# Mutating a nanobody against a YcbK family protein

The surface covered by the binder ran from a positively charged helix, across exposed strands, to loops rich in aspartate. It belonged to a YcbK family protein from Negativicutes, and the sequence used may be just one domain of it.

Target sequence: MLSKYFYESELECKGYQRGNGCCNGLPADGMNVELMQKLDALREAVQRPVYVTSGYRCPIHNSKVSYATLSFHTKGMAADIYCDGMTVDELADKAVNIGFRGVERNYDMDYVHVDVRPEQYYFVHLNGADYECDGRGNII

Starting nanobody (VHH): QVQLQESGGGLVQAGGSLRLSCAASGSILDLWILTWYRQAPGKQREWVATMRFSGRTKYASSVEGRFTLSRDNAKNTVYLQMNSLKPEDTAVYYCNLRLGGVDYWGQGTQVTVSS

Here is the predicted structure of the unmutated complex.
């Protein structure tokens, strides 16, 4: 297992399954330790499965995301997650409390992006657009 | 490479029904999220409904109770059943498949609801 609650297969780049030509794997230096510690802490806080829709994205896979050439996913520092039985706001509030410094509330697609970037940045995704927000998800 | 094919749009009278389809080609053996958006002329794109791989669905308040998502996993297809259609539902409907953090978009299908 990669951590207490997460297997390598949950965080691996998913590009090989989609015909993107990228390798199946994790970063050469592994997943970021702080990310994995905080994901485990979040899993304990919610006391239910945390599903990872995207963890590491290798550069080839990441190039298919039109806006994210410097994505924290390419550094093994980010995960897109959801938790059945919880709203985006409930999960994101827990993630903020755990100390994730990057948090996106994706209301359209019903998931939360978390990362361990150096400087705090929170935003929401709503009706196809991103808006900076505070730690409670209020657009500023 | 995943490609999406939307179908089922058309012209319908108010109170009528349509079923939109979003069919994916390629391998989708992972945690996907499928989302319908719509955009009317001169308006912002509006979120309509989302289905996660787990089967959980979520609807915009403007369509809840009238629109229903369902799926056929053997065909890699998600359906949007649209009942009790109103002129306000007139838009181009787009499906989005989010798979491994990448968005795949269909070309859109026109829905026109006449009064």
């Amino acid at each position: 297992m990669l951590s207490k609650y997460f297997y390598e297969s949950e965080l691996e780049c998913k590009g090989y399954q989609r015909g993107n030509g990228c390798c199946n794997g994790l970063p050469a230096d592994g997943m970021n330790v702080e990310l994995m510690q905080k994901l485990d802490a979040l899993r304990e806080a919610v006391q239910r499965p945390v599903y990872v829709t995207s963890g590491y994205r290798c550069p080839i896979h990441n190039s298919k995301v039109s806006y994210a050439t410097l994505s924290f996913h390419t550094k093994g520092m980010a995960a897109d997650i959801y938790c059945d039985g919880m709203t985006v706001d409930e999960l994101a509030d827990k993630a903020v409390n755990i100390g994730f410094r990057g948090v996106e509330r994706n209301y359209d697609m019903d998931y939360v992006h978390v990362d361990v970037r150096p400087e705090q940045y929170y935003f929401v995704h709503l009706n196809g657009a991103d808006y900076e927000c505070d730690g409670r998800g209020n657009i500023i | 490479q995943v490609q999406l094919q939307e179908s089922g749009g058309g012209l319908v009278q108010a109170g009528g029904s349509l079923r939109l389809s979003c069919a994916a080609s390629g391998s989708i053996l992972d945690l996907w999220i499928l989302t319908w958006y719509r955009q009317a002329p001169g308006k912002q794109r509006e979120w309509v409904a989302t289905m996660r791989f787990s089967g959980r669905t979520k609807y915009a308040s403007s369509v809840e109770g009238r629109f229903t998502l369902s799926r056929d996993n053997a065909k890699n297809t998600v359906y949007l059943q649209m009942n009790s259609l109103k002129p306000e539902d007139t838009a181009v409907y787009y499906c989005n498949l989010r798979l491994g953090g990448v968005d795949y978009w269909g070309q859109g299908t026109q829905v026109t609801v006449s009064s």

All structures were predicted, and each effect came from comparing computed interfaces, with nothing measured. Residues are numbered sequentially along each chain, not by an antibody scheme.

At the start, the binder's CDR1 reached the target's Lys14, Arg18 and Tyr51. CDR2 and the framework met the target loop from Tyr107 to Asp110, while CDR3 lay between the target's Tyr111, His61 and Arg18. Below, mutated residues are always the binder's, and their contact partners are the target's.

## Variant 1

Glycine went in place of Arg52 in CDR2, and aspartate in place of Leu99 in CDR3. Arg52 had rested on Tyr82, formed salt bridges with Asp84 and Asp110, and hydrogen-bonded to the Asp110 backbone. Leu99 had leaned on Arg18.

The variant scored far below the starting design, with no reliable binding pose. Removing a positive side chain from between acidic residues was a plausible cause, though the aspartate may have contributed.

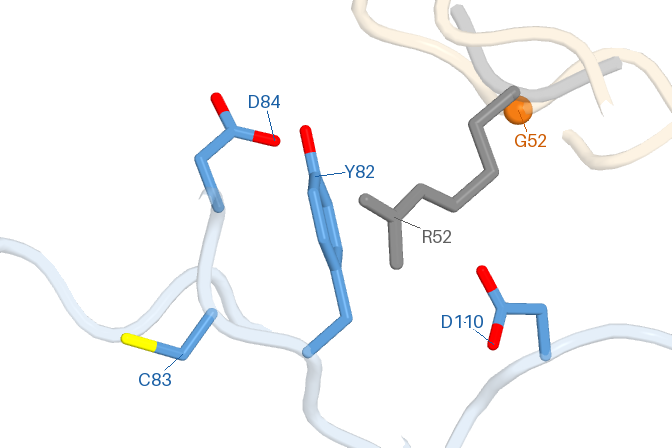
Glycine in place of Arg52 near the target's Tyr82, Asp84 and Asp110, with the old side chain gray, the new residue orange and the target's residues blue. These views use one predicted model apiece and draw its polar contacts as dashes; the text goes by what most predictions agree on, which may be fewer bonds.

## Variant 2

This variant had arginine in place of Thr50, glutamine in place of Gly100 and alanine in place of Gly101. Thr50 in CDR2 had touched Met109 and hydrogen-bonded to the Asp108 backbone. In CDR3, the Gly100 backbone had bonded to His61, and Gly101 had grazed the target's Thr53, Ser54, Arg57 and Val65.

It was predicted to bind far worse, and its placement was uncertain. Each mutation added bulk near the target, so crowding may have been responsible.

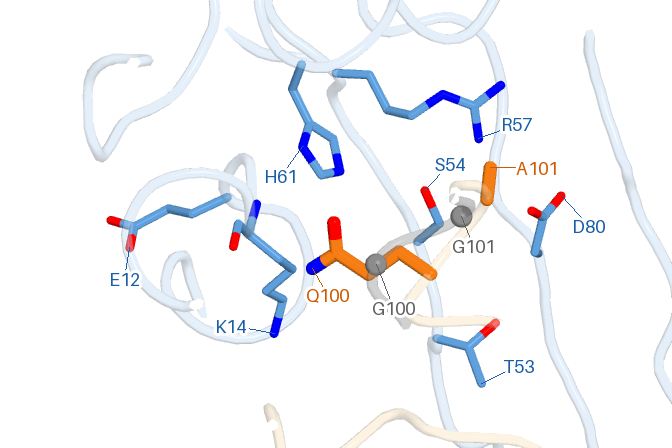
Glutamine in place of Gly100 and alanine in place of Gly101, overlaid on the earlier pose near the target's Thr53, Arg57 and His61.

## Variant 3

Asparagine was put in place of the binder's Ser54, a CDR2 hydrogen-bond partner of Asp84, and proline in place of Leu99, which lay against Arg18.

The pair was expected to reduce affinity sharply, and no dependable complex emerged. Proline restricts the backbone and may have distorted CDR3, but its effect was not isolated.

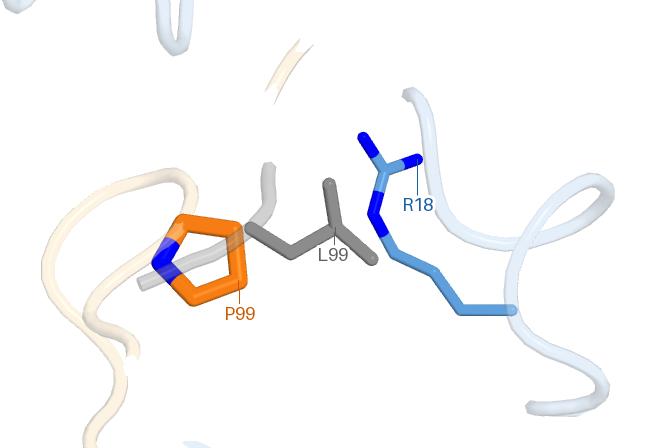
Proline in place of Leu99, overlaid on the earlier pose beside the target's Arg18.

## Variant 4

The mutations were asparagine in place of Ser27 and alanine in place of Thr50. Ser27 in CDR1 had no lasting contact, whereas Thr50 met the Asp108 backbone and Met109.

This design scored far below the running best and could not be placed reliably. Alanine lacks threonine's hydroxyl, which made the change at the interface the likelier culprit.

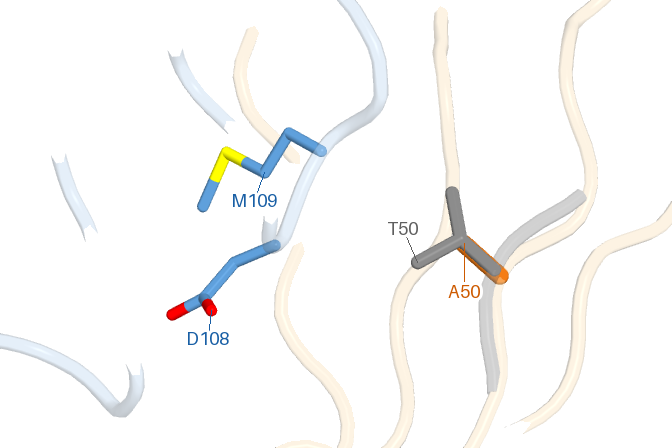
Alanine in place of Thr50, overlaid on the earlier pose with the target's Asp108 and Met109.

## Variant 5

Leucine went in place of Lys58, phenylalanine in place of Leu99 and isoleucine in place of Gly101. Lys58 in CDR2 had paired with Asp110 and hydrogen-bonded to the Tyr107 backbone. Leu99 had touched Arg18, and Gly101 had sat close to Thr53 and Arg57.

Predicted binding was much worse, with the pose left unresolved. Leucine cannot supply lysine's polar bonds, and the larger CDR3 side chains may have fitted poorly.

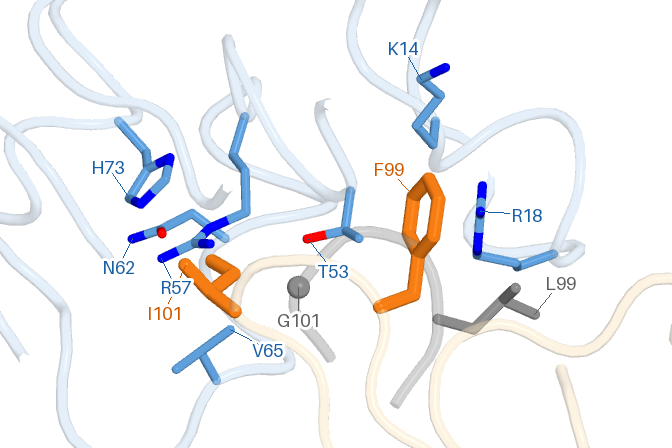
Isoleucine in place of Gly101 and phenylalanine in place of Leu99, overlaid on the earlier pose near the target's Arg18, Thr53 and Arg57.

## Variant 6

This design carried phenylalanine in place of Leu31, asparagine in place of the binder's Ser54 and tyrosine in place of Arg98. Leu31 in CDR1 had contacted Tyr51, and the serine had bonded to Asp84. Arg98 in CDR3 had lain against Met109 and Tyr111 and hydrogen-bonded to the latter, close to the like-charged Arg57.

The result was a score far below the running best and no trustworthy pose. Rigid aromatic rings may have fitted less well than the flexible chains they replaced.

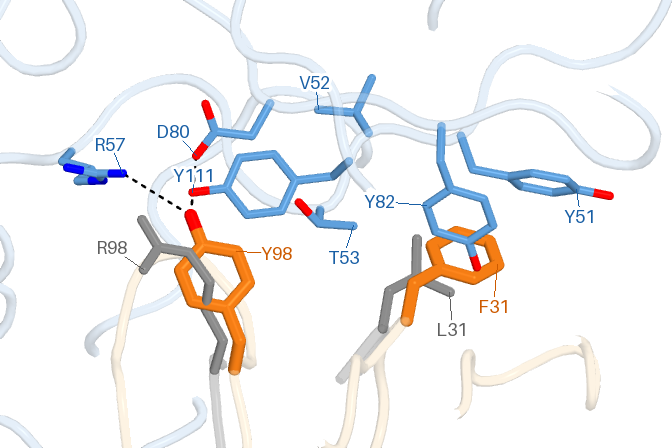
Tyrosine in place of Arg98 and phenylalanine in place of Leu31, with the target's Tyr51, Arg57 and Tyr111.

## Variant 7

Serine in place of Arg52 was combined with glutamate in place of Arg98 and asparagine in place of Gly101. The arginines had engaged Asp84 and Asp110, and Met109 and Tyr111, respectively. The glycine had skimmed Arg57 and its neighbours.

The model predicted far worse binding and settled on no clear arrangement. Glutamate might have complemented Arg57, but losing both arginines near acidic target residues probably outweighed any benefit.

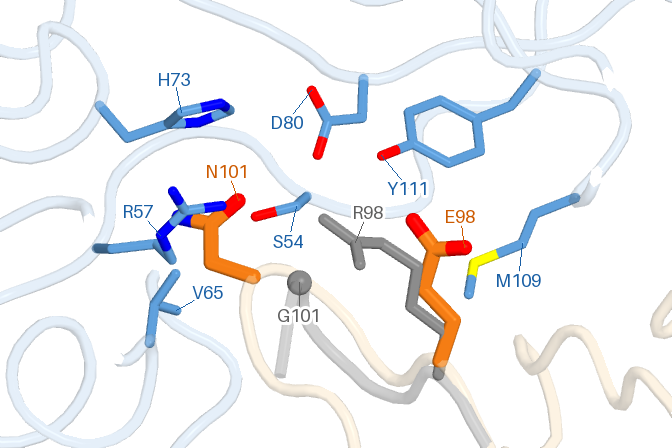
Glutamate in place of Arg98 and asparagine in place of Gly101, overlaid on the earlier pose near the target's Arg57, Asp80 and Tyr111.

## Variant 8

CDR3 received tyrosine in place of Leu99, the neighbour of Arg18, and aspartate in place of Gly101, which touched the target only lightly.

These mutations were expected to reduce affinity greatly. Tyr99 kept the Arg18 contact. Asp101 formed a salt bridge with Arg57 and hydrogen bonds with the target's Ser54 and His61, but it also approached Asp80. Elsewhere, the binder's Ile33 lost Tyr111 and its Val102 lost His61. Charge repulsion and disturbed packing may have cost more than the new bonds returned.

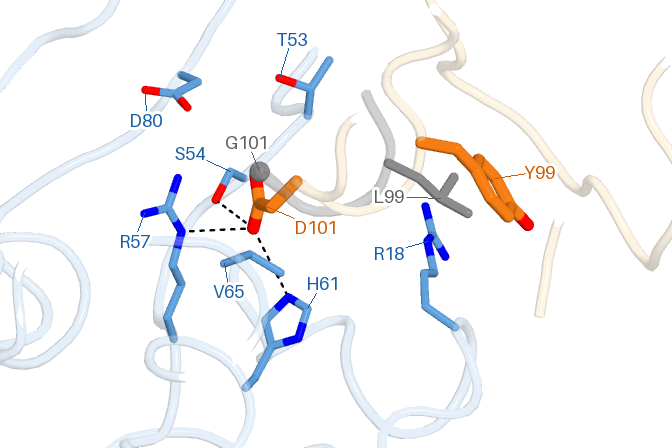
Aspartate in place of Gly101 and tyrosine in place of Leu99, with the target's Arg18, Arg57, His61 and Asp80.

## Variant 9

Tryptophan went in place of Arg98, the partner of Met109 and Tyr111, and tyrosine in place of Gly101, which brushed Thr53 and Arg57.

The variant scored far below the running best. Trp98 lay against Arg57, Val65 and Met109 without bonding to Tyr111, while Tyr101 reached Lys14, Gly15, Arg18 and His61. The binder's Leu31, Ile33 and Leu99 lost their contacts with Tyr51, Tyr111 and Arg18, respectively. The rings appeared to rearrange CDR3 at the expense of existing packing.

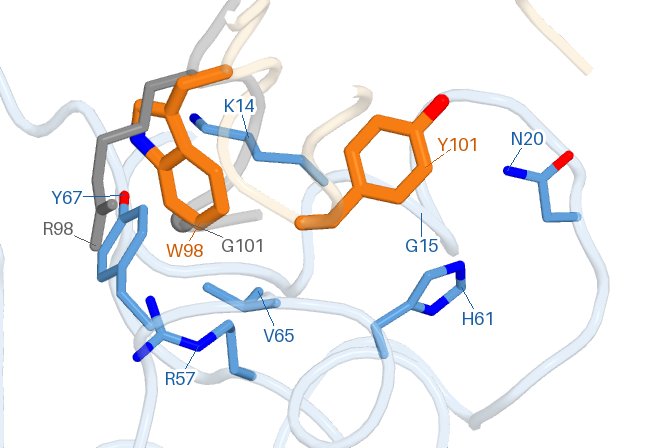
Tryptophan in place of Arg98 and tyrosine in place of Gly101, with the target's Lys14, Arg57, His61 and Val65.

## Variant 10

The CDR3 mutations here were histidine in place of Gly101 and tryptophan in place of Asp103. The old residues had made only glancing contacts, the glycine around Arg57 and the aspartate with Met109.

Far worse binding was predicted, and the binder's position was unclear. The slight original contacts did not explain this, although a lack of room for the rings could.

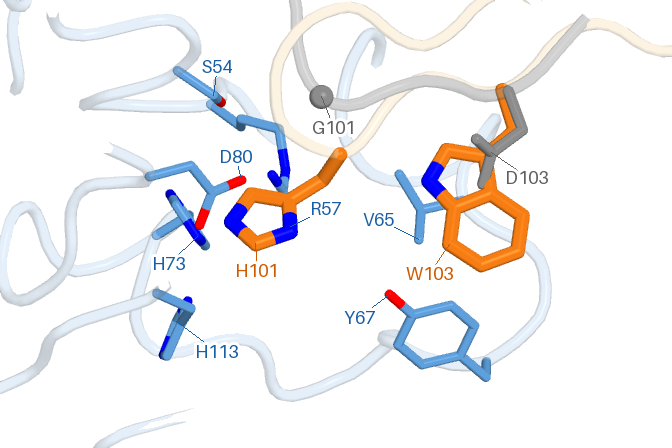
Histidine in place of Gly101 and tryptophan in place of Asp103, overlaid on the earlier pose near the target's Arg57, Val65 and Tyr67.

## Variant 11

Isoleucine went in place of Asp30, lysine in place of Thr35 and aspartate in place of the binder's Ser54. In CDR1, Asp30 had formed salt bridges with Lys14 and Arg18, and Thr35 had grazed Asp108 and Met109. The serine had bonded to Asp84.

The combination scored far below the running best and gave no credible pose. The new aspartate may have repelled Asp84, and the lysine may have crowded the target loop. The cost of losing Asp30 could not be separated out.

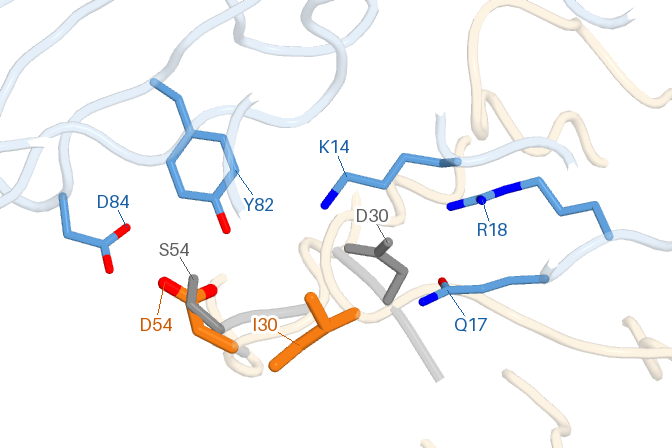
Isoleucine in place of Asp30 and aspartate in place of Ser54, overlaid on the earlier pose with the target's Lys14, Arg18 and Asp84.

## Variant 12

Aspartate in place of Leu29 was paired with alanine in place of Val102. Leu29 in CDR1 had just reached Gln17, while Val102 in CDR3 had rested on His61 and Lys64.

The variant was predicted to bind better and became the running best. Asp29 formed a salt bridge with Arg18, and Ala102 only brushed His61 and Val65. Added negative charge beside the basic helix was the likelier source of the gain, though neither mutation was tried alone.

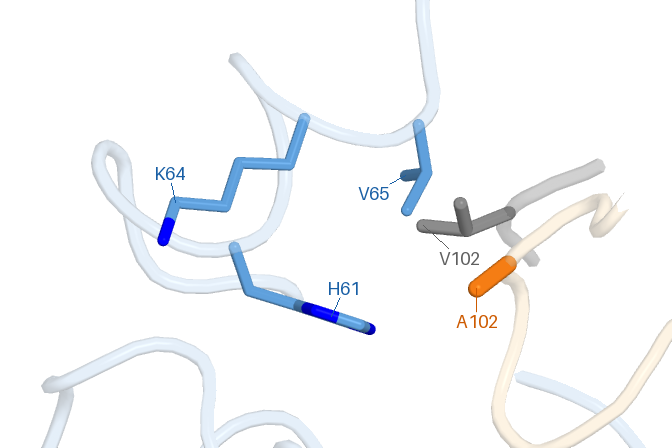
Alanine in place of Val102, with the target's His61, Lys64 and Val65.

## Variant 13

Tyrosine went in place of Arg52, which bridged Asp84 and Asp110, and isoleucine in place of Leu99, which touched Arg18.

This pair was expected to reduce affinity severely, and no pose was well supported. As with glycine and serine, position 52 had lost its charge, which probably mattered. Branching at position 99 may also have interfered.

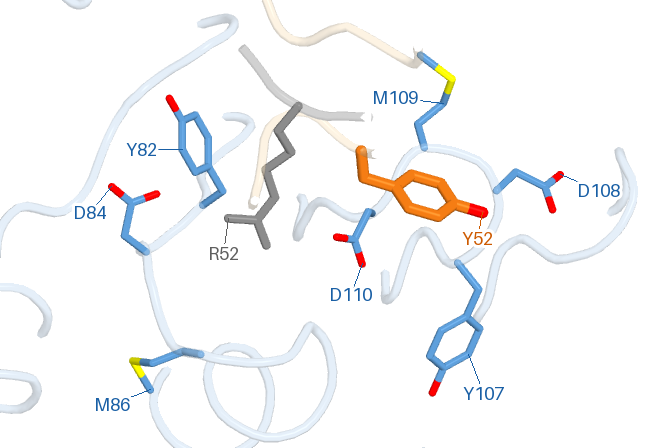
Tyrosine in place of Arg52, with the target's Tyr82, Asp84 and Asp110.

## Variant 14

CDR2 received lysine in place of Arg52, glutamine in place of Phe53 and asparagine in place of Ser54. The arginine had engaged Tyr82, Asp84 and Asp110, the phenylalanine had no consistent partner, and the serine had bonded to Asp84.

The design scored above the running best, and all three mutations were carried forward. Lys52 gave up the Asp84 salt bridge but kept Tyr82 and the bonds to Asp110. Asn54 hydrogen-bonded to Asp84, and Gln53 had no steady contact.

The contacts did not explain the gain. They did suggest that either positive side chain suited position 52. Asparagine's acceptance here also pointed to the accompanying mutations as the trouble in variants 3 and 6.

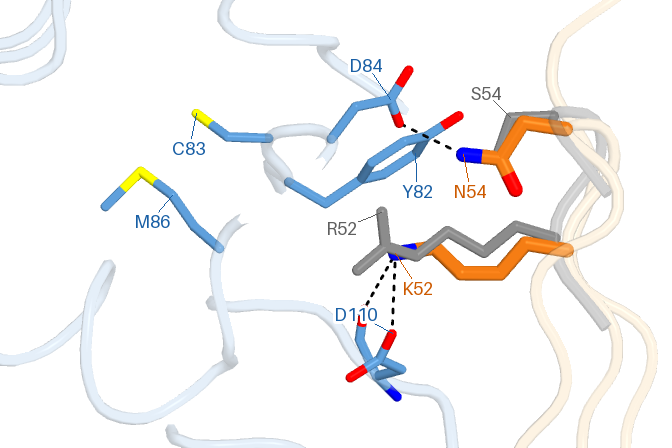
Lysine in place of Arg52 and asparagine in place of Ser54, with the target's Tyr82, Asp84 and Asp110.

## Variant 15

Leucine was put in place of Ile28, a CDR1 residue with no stable contact, and tyrosine in place of Arg56. This CDR2 arginine had originally paired with Asp110 but by now only grazed Gly85.

The mutations were expected to enhance affinity, and the variant became the running best. Tyr56 settled against Asp110 as the binder's Lys58 stopped packing there, and Leu28 found no regular partner. The ring may have covered this surface better than an unpaired arginine, though its share was not isolated.

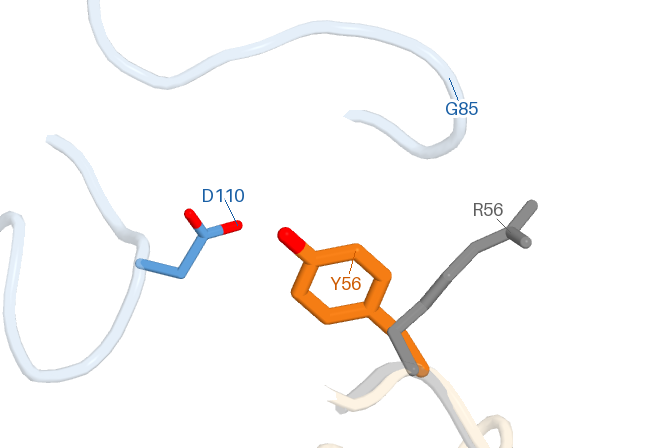
Tyrosine in place of Arg56, with the target's Gly85 and Asp110.

## Variant 16

This variant had asparagine in place of Asp29 and alanine in place of Arg98. Asp29 had paired with Arg18. Arg98, still near Arg57, now had a salt bridge with Asp80 alongside its Met109 and Tyr111 contacts.

It scored far below the running best. Asn29 merely skimmed Gln17 and Arg18, Ala98 hardly reached Met109, and the binder's Asn96 lost its Met109 contact. The lost salt bridges and packing probably outweighed any relief from repulsion by Arg57.

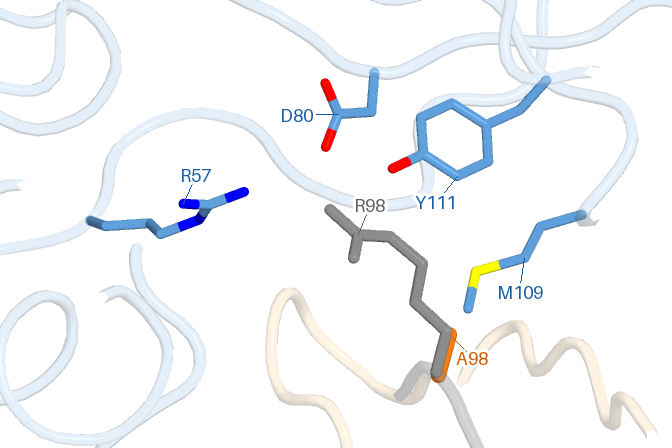
Alanine in place of Arg98, with the target's Arg57, Asp80, Met109 and Tyr111.

## Variant 17

Glycine went in place of Asp30, which paired with Lys14, and lysine in place of Thr57, a CDR2 residue without a steady contact.

Predicted binding was essentially unchanged, so the running best was retained. Neither new residue engaged the target, and the binder's Gly101 lost a backbone hydrogen bond with Thr53. The Lys14 salt bridge therefore seemed dispensable, perhaps because Asp29 still held the same helix.

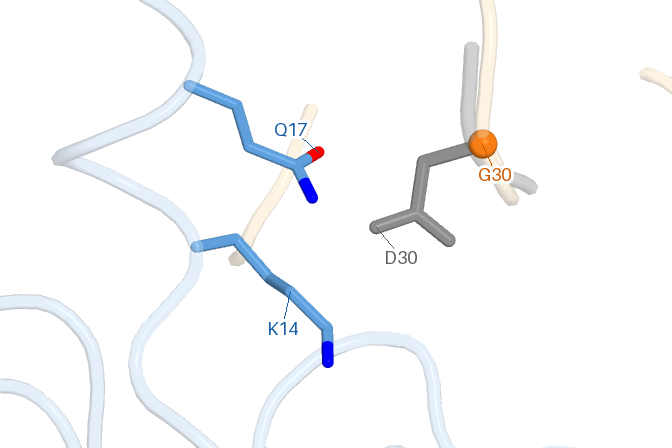
Glycine in place of Asp30, with the target's Lys14 and Gln17.

## The final design and what the target favors

The best design overall was variant 15, which scored far above the start and had a confidently predicted interface. It carried the new residues Leu28, Asp29, Lys52, Gln53, Asn54, Tyr56 and Ala102.

Final sequence: QVQLQESGGGLVQAGGSLRLSCAASGSLDDLWILTWYRQAPGKQREWVATMKQNGYTKYASSVEGRFTLSRDNAKNTVYLQMNSLKPEDTAVYYCNLRLGGADYWGQGTQVTVSS

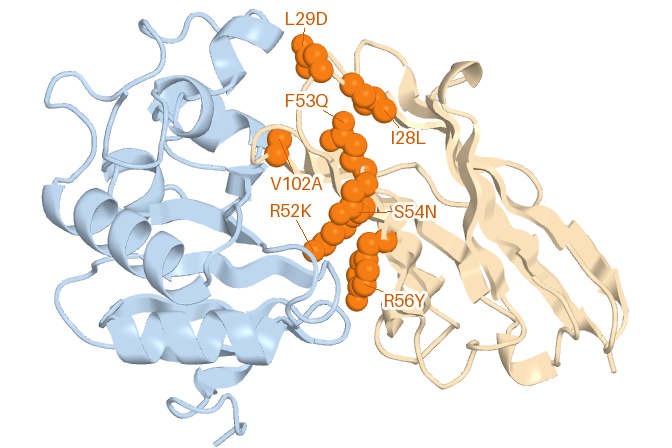
The final complex, with the target pale blue, the binder pale orange and the side chains that differ from the start as orange spheres.

The predictions favored matching charge to each part of the target. Its basic helix suited aspartate at binder position 29, facing Arg18, while Asp30 appeared optional. Its acidic loops suited a positive side chain at 52, lysine at 58, a neutral hydrogen-bonding residue at 54 and tyrosine at 56. Arginine at 98 linked the target's Asp80, Met109 and Tyr111.

The binder's Tyr37, Trp47 and Thr50 held the target's Asp108 through hydrogen bonds. Hydrophobic contacts came from its Leu31 on the target's Tyr51, Ile33 on Met109 and Tyr111, and Leu99 on Arg18. The binder's glycines at 100 and 101 let its backbone bond directly to the target's His61 and Thr53.

The predictions argued against removing the charge at 52, putting an acid opposite the target's Asp84, adding side chains at 101, or replacing the binder's Thr50, Arg98 or Leu99. Every variant with one of these changes scored far lower, but each also carried other mutations, so the individual cautions remained inferences.